Researcher: The target is a bacterial HMA domain-containing protein: MQHTIINIKGMTCGGCTSSVTRVLSAISGVSEVNVSLEHANAEVTFDPDKTTLEAMHKVIDGAGFEVG

The starting antibody Fv, numbered sequentially along each chain, is: VH: QVQLQESGPGLVKPSETLSLTCSVSGASINDDISIWIRQPAGKGLEWIGRFLPWLPTSYNPSLRSRVTMSVDTSKNQFSLKLTSVTAADTAVYYCARARFTSSGLAGIAYWGQGTLVTVSS VL: DIQMTQSPATLSASVGDRVSITCRASQSVSSRLAWYQQKPGKAPKLLIYKASTLESGVPSRFSGSGSGSEFTLTISSLQPDDFAIYYCQQYSSVLYTFGQGTKVEIK

The two are predicted to dock like this:
């Protein structure tokens, strides 16, 4: 299991954090997701044999938020 | 060199199901967002739906009860089914793909040539 | 969902003119706004994405500006090849929407 922090722009409310949590948690190989509106990030624990940072970034961007 | 090709029947009877397939070459179907769009003659563009792995598939609310998208990864194809069609569903149907760049999601960079589907008795 | 309204519906201009097309969103789309050009019988072509980023191969006379809920496509010196219909499109939400289109006539 690996741990990463993904910076996310465009989260403005609790609904945004729930959406990011949902789409990241749906990725096979993601075991923990903690989204912070205050810190504008998501802390993700994942299996690097099952998923990648690129897949997580695409899901965040596709959901309407910006990584960075 | 990404290329998209729509295929399927050009004539569909009212109340039946419209089925289209988009063949993708030059890229993996799972790398970018797969999209169906339609355009009635002389009218604007209407988004139908989009697909990306792990992102919930979403559909135009006006069509949601009648539309399904599906993906065949082994053939690098994605498909559209629209049920219970009427004359109002007559349009040019485009398959398309929105590209991801290093700075995130871009617009719809790749389009098929479009295929006319006529709903007629 | 997010409604996109373009103005004008039709724009008549001469070759060499500077023309602008406005797109308004019913709620903020941040910078997740694209512009397309469509010629008769052809698929749309991407011109601009992220409100102001020019797609590769698109002439530099095209530019985009704006953020939030108001956006502008500008053609700095209209050419005969620019006769077309132009569409804006938001991709801020999971439900994509297009503007109704603006026809640019060169005369």
């Amino acid at each position: 299991m690996q741990h990463t922090i993904i910076n996310i722009k465009g989260m403005t409310c609790g609904g945004c954090t729930s959406s990011v949590t949902r789409v990241l948690s749906a990725i096979s190989g993601v075991s923990e997701v903690n989204v912070s509106l205050e810190h504008a990030n998501a802390e993700v624990t994942f299996d690097p044999d099952k998923t990648t940072l690129e897949a997580m970034h695409k899901v965040i961007d596709g959901a309407g938020f910006e990584v960075g | 060199q990404v290329q998209l090709q729509e295929s399927g029947p050009g004539l569909v009877k009212p109340s039946e199901t419209l089925s289209l397939t988009c063949s993708v070459s030059g890229a993996s179907i799972n790398d970018d967002i797969s999209i169906w769009i339609r355009q009635p003659a002389g009218k604007g563009l209407e988004w139908i739906g989009r697909f990306l792995p792990w992102l919930p598939t979403s559909y135009n609310p006006s069509l949601r009860s009648r539309v399904t998208m599906s993906v065949d990864t082994s053939k690098n194809q994605f498909s559209l089914k629209l049920t219970s069609v009427t004359a109002a569903d007559t349009a040019v149907y485009y398959c398309a793909r929105a590209r991801f760049t290093s700075s995130g999601l871009a617009g719809i960079a790749y389009w098929g040539q479009g295929t006319l589907v006529t709903v007629s008795s | 969902d997010i409604q996109m309204t373009q103005s004008p519906a039709t724009l008549s201009a001469s070759v060499g003119d500077r023309v602008s097309i406005t797109c308004r969103a019913s709620q903020s789309v941040s910078s997740r706004l694209a512009w397309y050009q469509q010629k008769p019988g052809k698929a749309p072509k991407l011109l601009i994405y992220k409100a102001s980023t020019l797609e590769s191969g698109v002439p530099s006379r095209f530019s985009g500006s704006g953020s939030g809920s108001e956006f502008t496509l500008t053609i700095s010196s209209l050419q005969p090849d620019d006769f077309a219909i132009y569409y804006c499109q938001q991709y801020s939400s999971v439900l994509y929407t297009f503007g109704q289109g603006t026809k640019v006539e060169i005369k």

Modeller: All structures and binding effects here are model predictions, and experiments might show otherwise.

Researcher: With H: and L: marking the antibody's heavy and light chains, and target residues unprefixed, what does H:Arg50→Pro do?

Modeller: It is expected to reduce affinity sharply. This CDR-H2 arginine hydrogen-bonds to the backbone of Gly62. Proline cannot donate that bond and may distort the strand, and no reliable binding pose emerges.

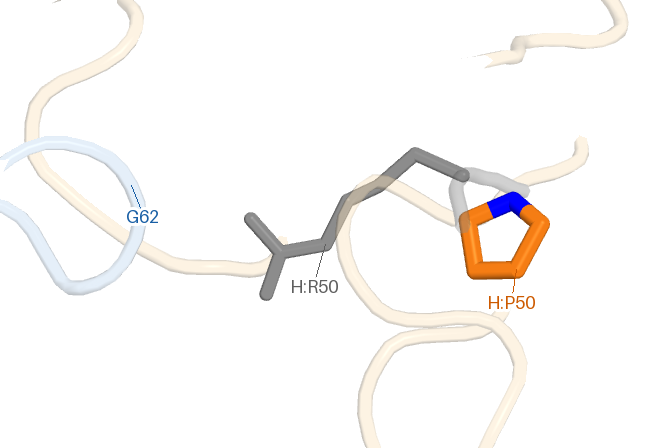
H:Arg50→Pro overlaid on the parent's pose near Gly62, with the old side chain gray, the new orange and the target blue. Here and below, any dashes link polar atoms that lie close in one sampled model; the text counts only contacts that most of the models share.

Researcher: And H:Ile33→Phe, in CDR-H1?

Modeller: A large drop in affinity is expected, again without a trustworthy pose. H:Ile33 has no consistent target contact, so lost contacts don't explain it; perhaps the ring crowds neighbouring loops.

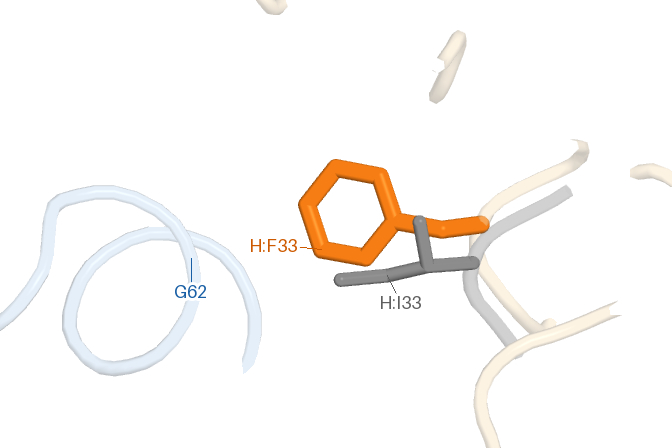
H:Ile33→Phe, shown with Gly62.

Researcher: What about H:Trp54→Asp + L:Ser30→Arg?

Modeller: Together they are expected to enhance affinity, and this becomes the parent. In CDR-H2, tryptophan lies against Ala26, Ile27, Ser28 and Val59, whereas aspartate keeps only Ile27. In CDR-L1, serine makes no lasting contact, but the longer arginine hydrogen-bonds to the Gly64 backbone. This round alone cannot apportion the credit.

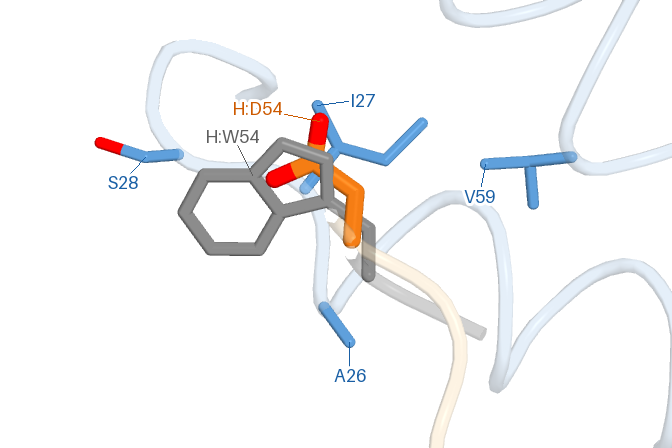
H:Trp54→Asp beside Ala26, Ile27, Ser28 and Val59.

Researcher: From there, H:Asp54→Gly?

Modeller: That is expected to reduce affinity. Glycine gives up Ile27 and only grazes Val23 and Val59, while H:Leu52 loses Lys58. Having no side chain may leave the loop too flexible.

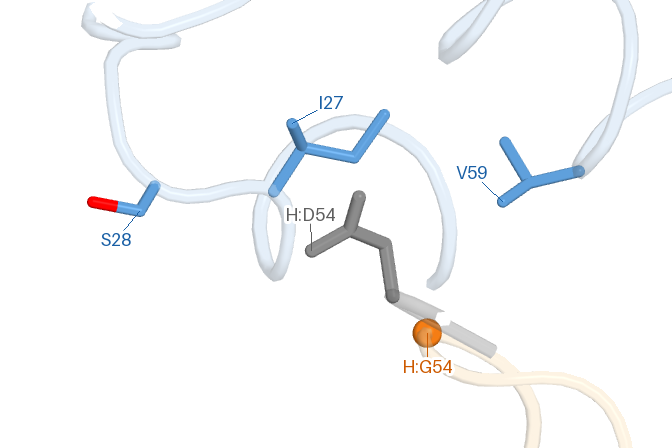
H:Asp54→Gly with Ile27, Ser28 and Val59.

Researcher: How does H:Gly104→Ile + L:Arg30→Tyr fare?

Modeller: The pair is expected to reduce affinity greatly. Position H:104, in CDR-H3, just brushes Asp61 either way. Tyrosine drops the Gly64 hydrogen bond and merely skims Gly10 and Thr12. The bond from H:Arg50 to Gly62 also goes, and either replacement could be responsible.

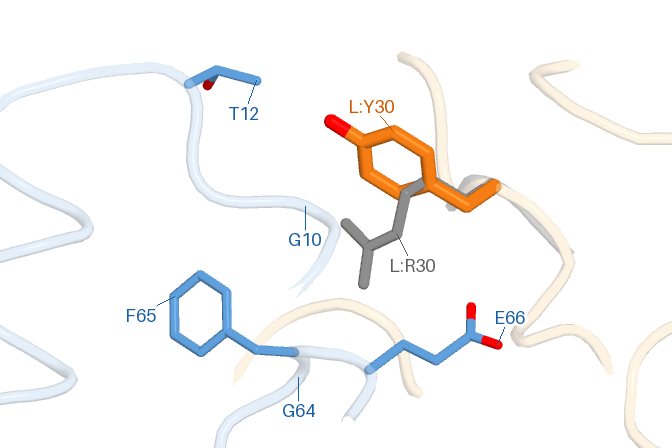
L:Arg30→Tyr with Gly10, Thr12, Gly64, Phe65 and Glu66.

Researcher: What happens with H:Leu105→Phe?

Modeller: Affinity is expected to rise, making this the new parent. The CDR-H3 residue keeps its backbone hydrogen bond to Asp61, and its packing spreads from Asp61 to Lys58 and Gly62. A flat ring probably suits the helix surface that glycine leaves open. H:Phe100 also gains His57, and L:Lys50 forms a salt bridge with Glu66.

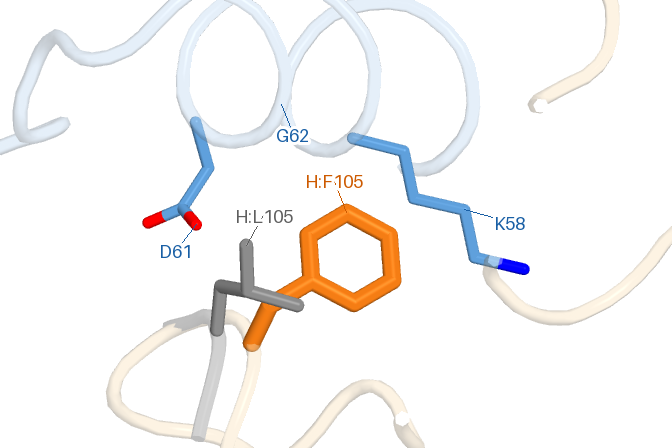
H:Leu105→Phe against Lys58, Asp61 and Gly62.

Researcher: And H:Asp31→Gln + H:Asp54→Phe?

Modeller: Expected affinity is about unchanged, so the parent stays. In CDR-H1, glutamine retains the backbone hydrogen bond to Lys58 and adds another through its side chain. Phenylalanine covers Ala26 and Val59 as well as Ile27, but L:Arg32 stops resting on Gly64. The added contacts bring no net benefit.

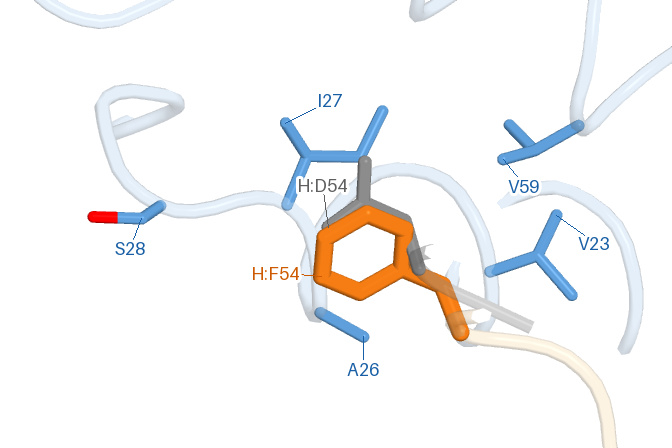
H:Asp54→Phe among Val23, Ala26, Ile27, Ser28 and Val59.

Researcher: What about H:Asp54→Trp alone?

Modeller: It is expected to leave affinity much the same, and the parent is kept. Tryptophan adds Ser28 and Val59 to the Ile27 contact, yet bulk here seems to earn little. This hints that L:Arg30 drove the earlier paired gain.

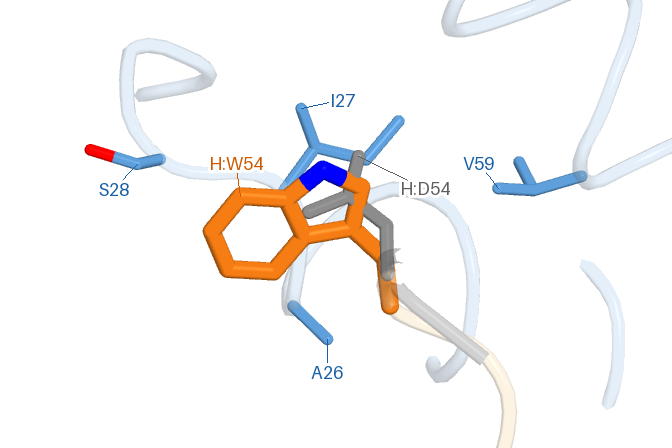
H:Asp54→Trp near Ala26, Ile27, Ser28 and Val59.

Researcher: And H:Asp31→Val?

Modeller: Lower affinity is expected. The backbone bond to Lys58 survives, but the salt bridge between L:Lys50 and Glu66 disappears. A polar side chain may be a better neighbour for the charged Lys58 than valine is.

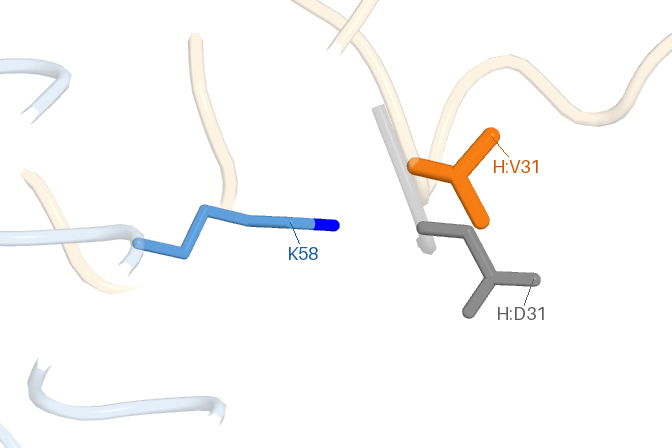
H:Asp31→Val next to Lys58.

Researcher: What does L:Arg32→Phe do?

Modeller: It is expected to reduce affinity severely. This CDR-L1 arginine forms a salt bridge with Asp61, hydrogen-bonds to the backbones of Asp61 and Phe65, and lies against Gly64. Phenylalanine offers neither charge nor donors, and no dependable pose is found.

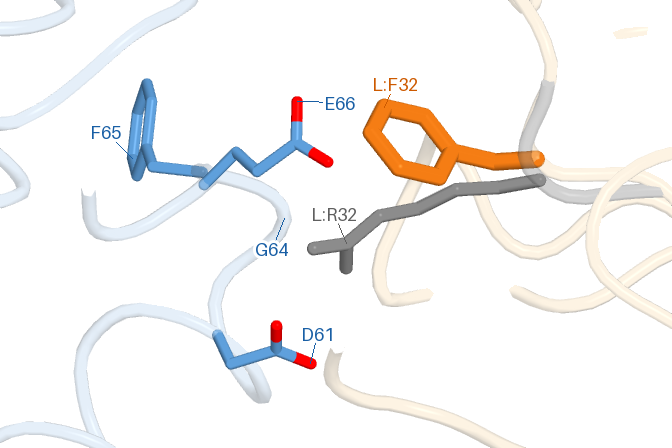
L:Arg32→Phe overlaid on the parent's pose by Asp61, Gly64, Phe65 and Glu66.

Researcher: How about H:Pro53→Lys, in CDR-H2?

Modeller: This is expected to enhance affinity and is carried forward. Both residues hardly reach Val59, so direct contacts don't explain the gain. Elsewhere H:Phe100 picks up Glu54, while the salt bridge from L:Lys50 to Glu66 is lost, suggesting that bridge is dispensable.

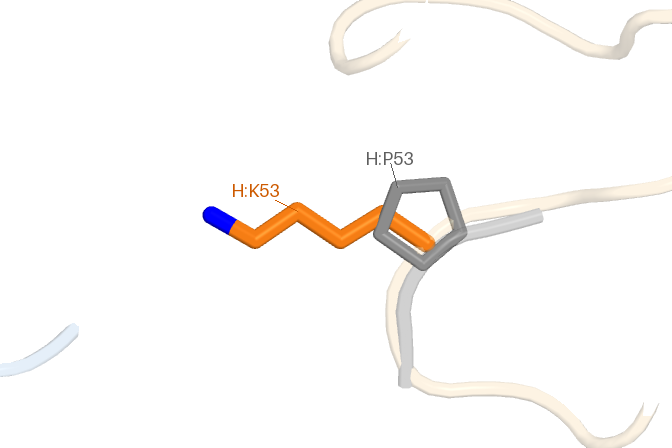
H:Pro53→Lys, with no target residue near enough to draw.

Researcher: And H:Phe105→Leu on that parent?

Modeller: The reversal is expected to reduce affinity. Leucine still touches Asp61 but loses the backbone bond and the packing on Lys58 and Gly62. H:Phe100 also lets go of Glu54 and His57, so the ring at H:105 may help seat the whole loop.

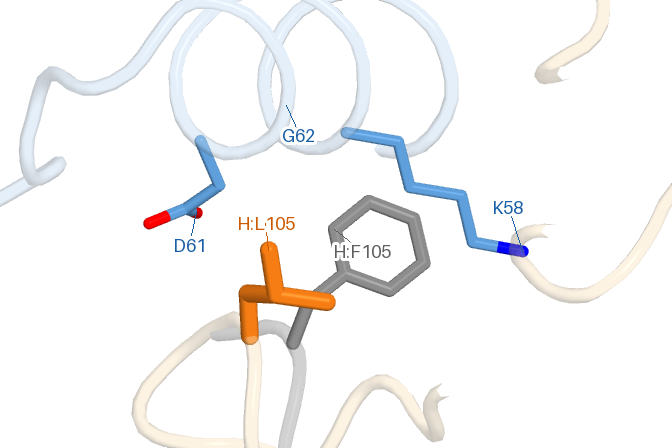
H:Phe105→Leu with Lys58, Asp61 and Gly62.

Researcher: What about H:Phe105→Leu + L:Arg30→Ser?

Modeller: Here the expected loss of affinity is large. The same CDR-H3 contacts vanish, and serine forfeits the Gly64 hydrogen bond. Since leucine alone costs less, L:Arg30 appears to contribute in its own right.

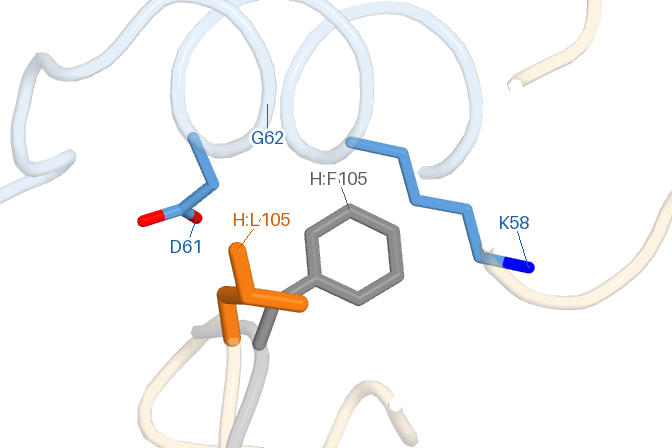
H:Phe105→Leu, from the paired replacement, beside Lys58, Asp61 and Gly62.

Researcher: And H:Leu55→Phe?

Modeller: Affinity is expected to fall steeply. The ring keeps this CDR-H2 leucine's contacts with Val23, Val59 and Gly62 and adds Ala63. However, H:Asp54 loses Ile27, and H:Phe100 loses Glu54 and His57. The larger side chain probably fits poorly between the helices and shifts the binder.

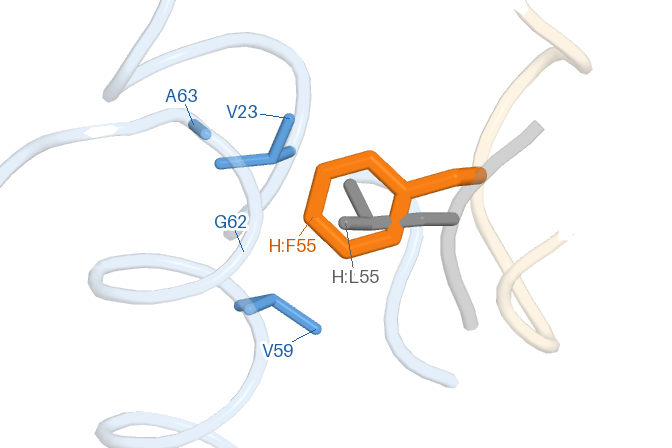
H:Leu55→Phe amid Val23, Val59, Gly62 and Ala63.

Researcher: What does L:Arg32→Lys give?

Modeller: It is expected to reduce affinity substantially. Lysine preserves the Asp61 salt bridge and the Phe65 backbone bond, but not the bond to Asp61's backbone. Charge alone seems insufficient; arginine's broad guanidinium group can serve several acceptors at once.

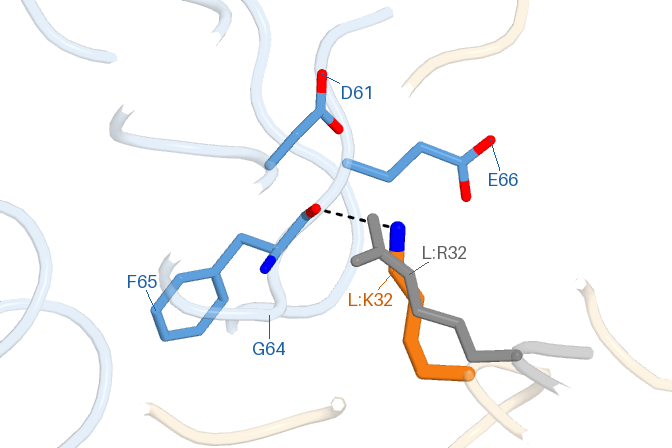
L:Arg32→Lys with Asp61, Gly64, Phe65 and Glu66.

Researcher: Which design comes out best overall?

Modeller: The one carrying H:Pro53→Lys + H:Trp54→Asp + H:Leu105→Phe + L:Ser30→Arg. Its interface is confidently modelled, and it is expected to enhance affinity greatly over the start: VH: QVQLQESGPGLVKPSETLSLTCSVSGASINDDISIWIRQPAGKGLEWIGRFLKDLPTSYNPSLRSRVTMSVDTSKNQFSLKLTSVTAADTAVYYCARARFTSSGFAGIAYWGQGTLVTVSS VL: DIQMTQSPATLSASVGDRVSITCRASQSVRSRLAWYQQKPGKAPKLLIYKASTLESGVPSRFSGSGSGSEFTLTISSLQPDDFAIYYCQQYSSVLYTFGQGTKVEIK

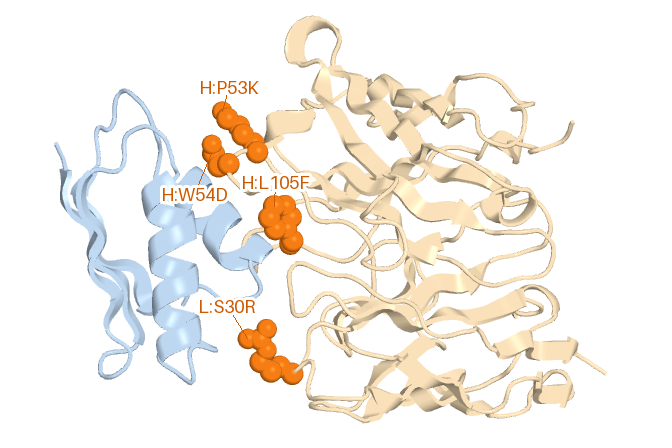
The final complex, target pale blue and binder pale orange, with side chains that differ from the start as orange spheres.

Researcher: So what does this target want from a binder?

Modeller: The predictions favor arginines that hydrogen-bond to its exposed backbone around the end of a helix: H:Arg50 to Gly62, L:Arg30 to Gly64, and L:Arg32 to Asp61 and Phe65, with a salt bridge to Asp61. Along that helix they favor aromatic rings, with H:Phe105 over Lys58, Asp61 and Gly62, and H:Phe100 over Glu54, His57 and Lys58. Aliphatic side chains complete the site, H:Leu55 against Val23 and Val59, and L:Val94 against Ala63.

They also prefer a polar residue at H:31 and lysine over proline at H:53, while H:54 accepts aspartate or an aromatic. They argue against glycine at H:54, phenylalanine at H:33 or H:55, and the tested replacements of those arginines, even lysine at L:32.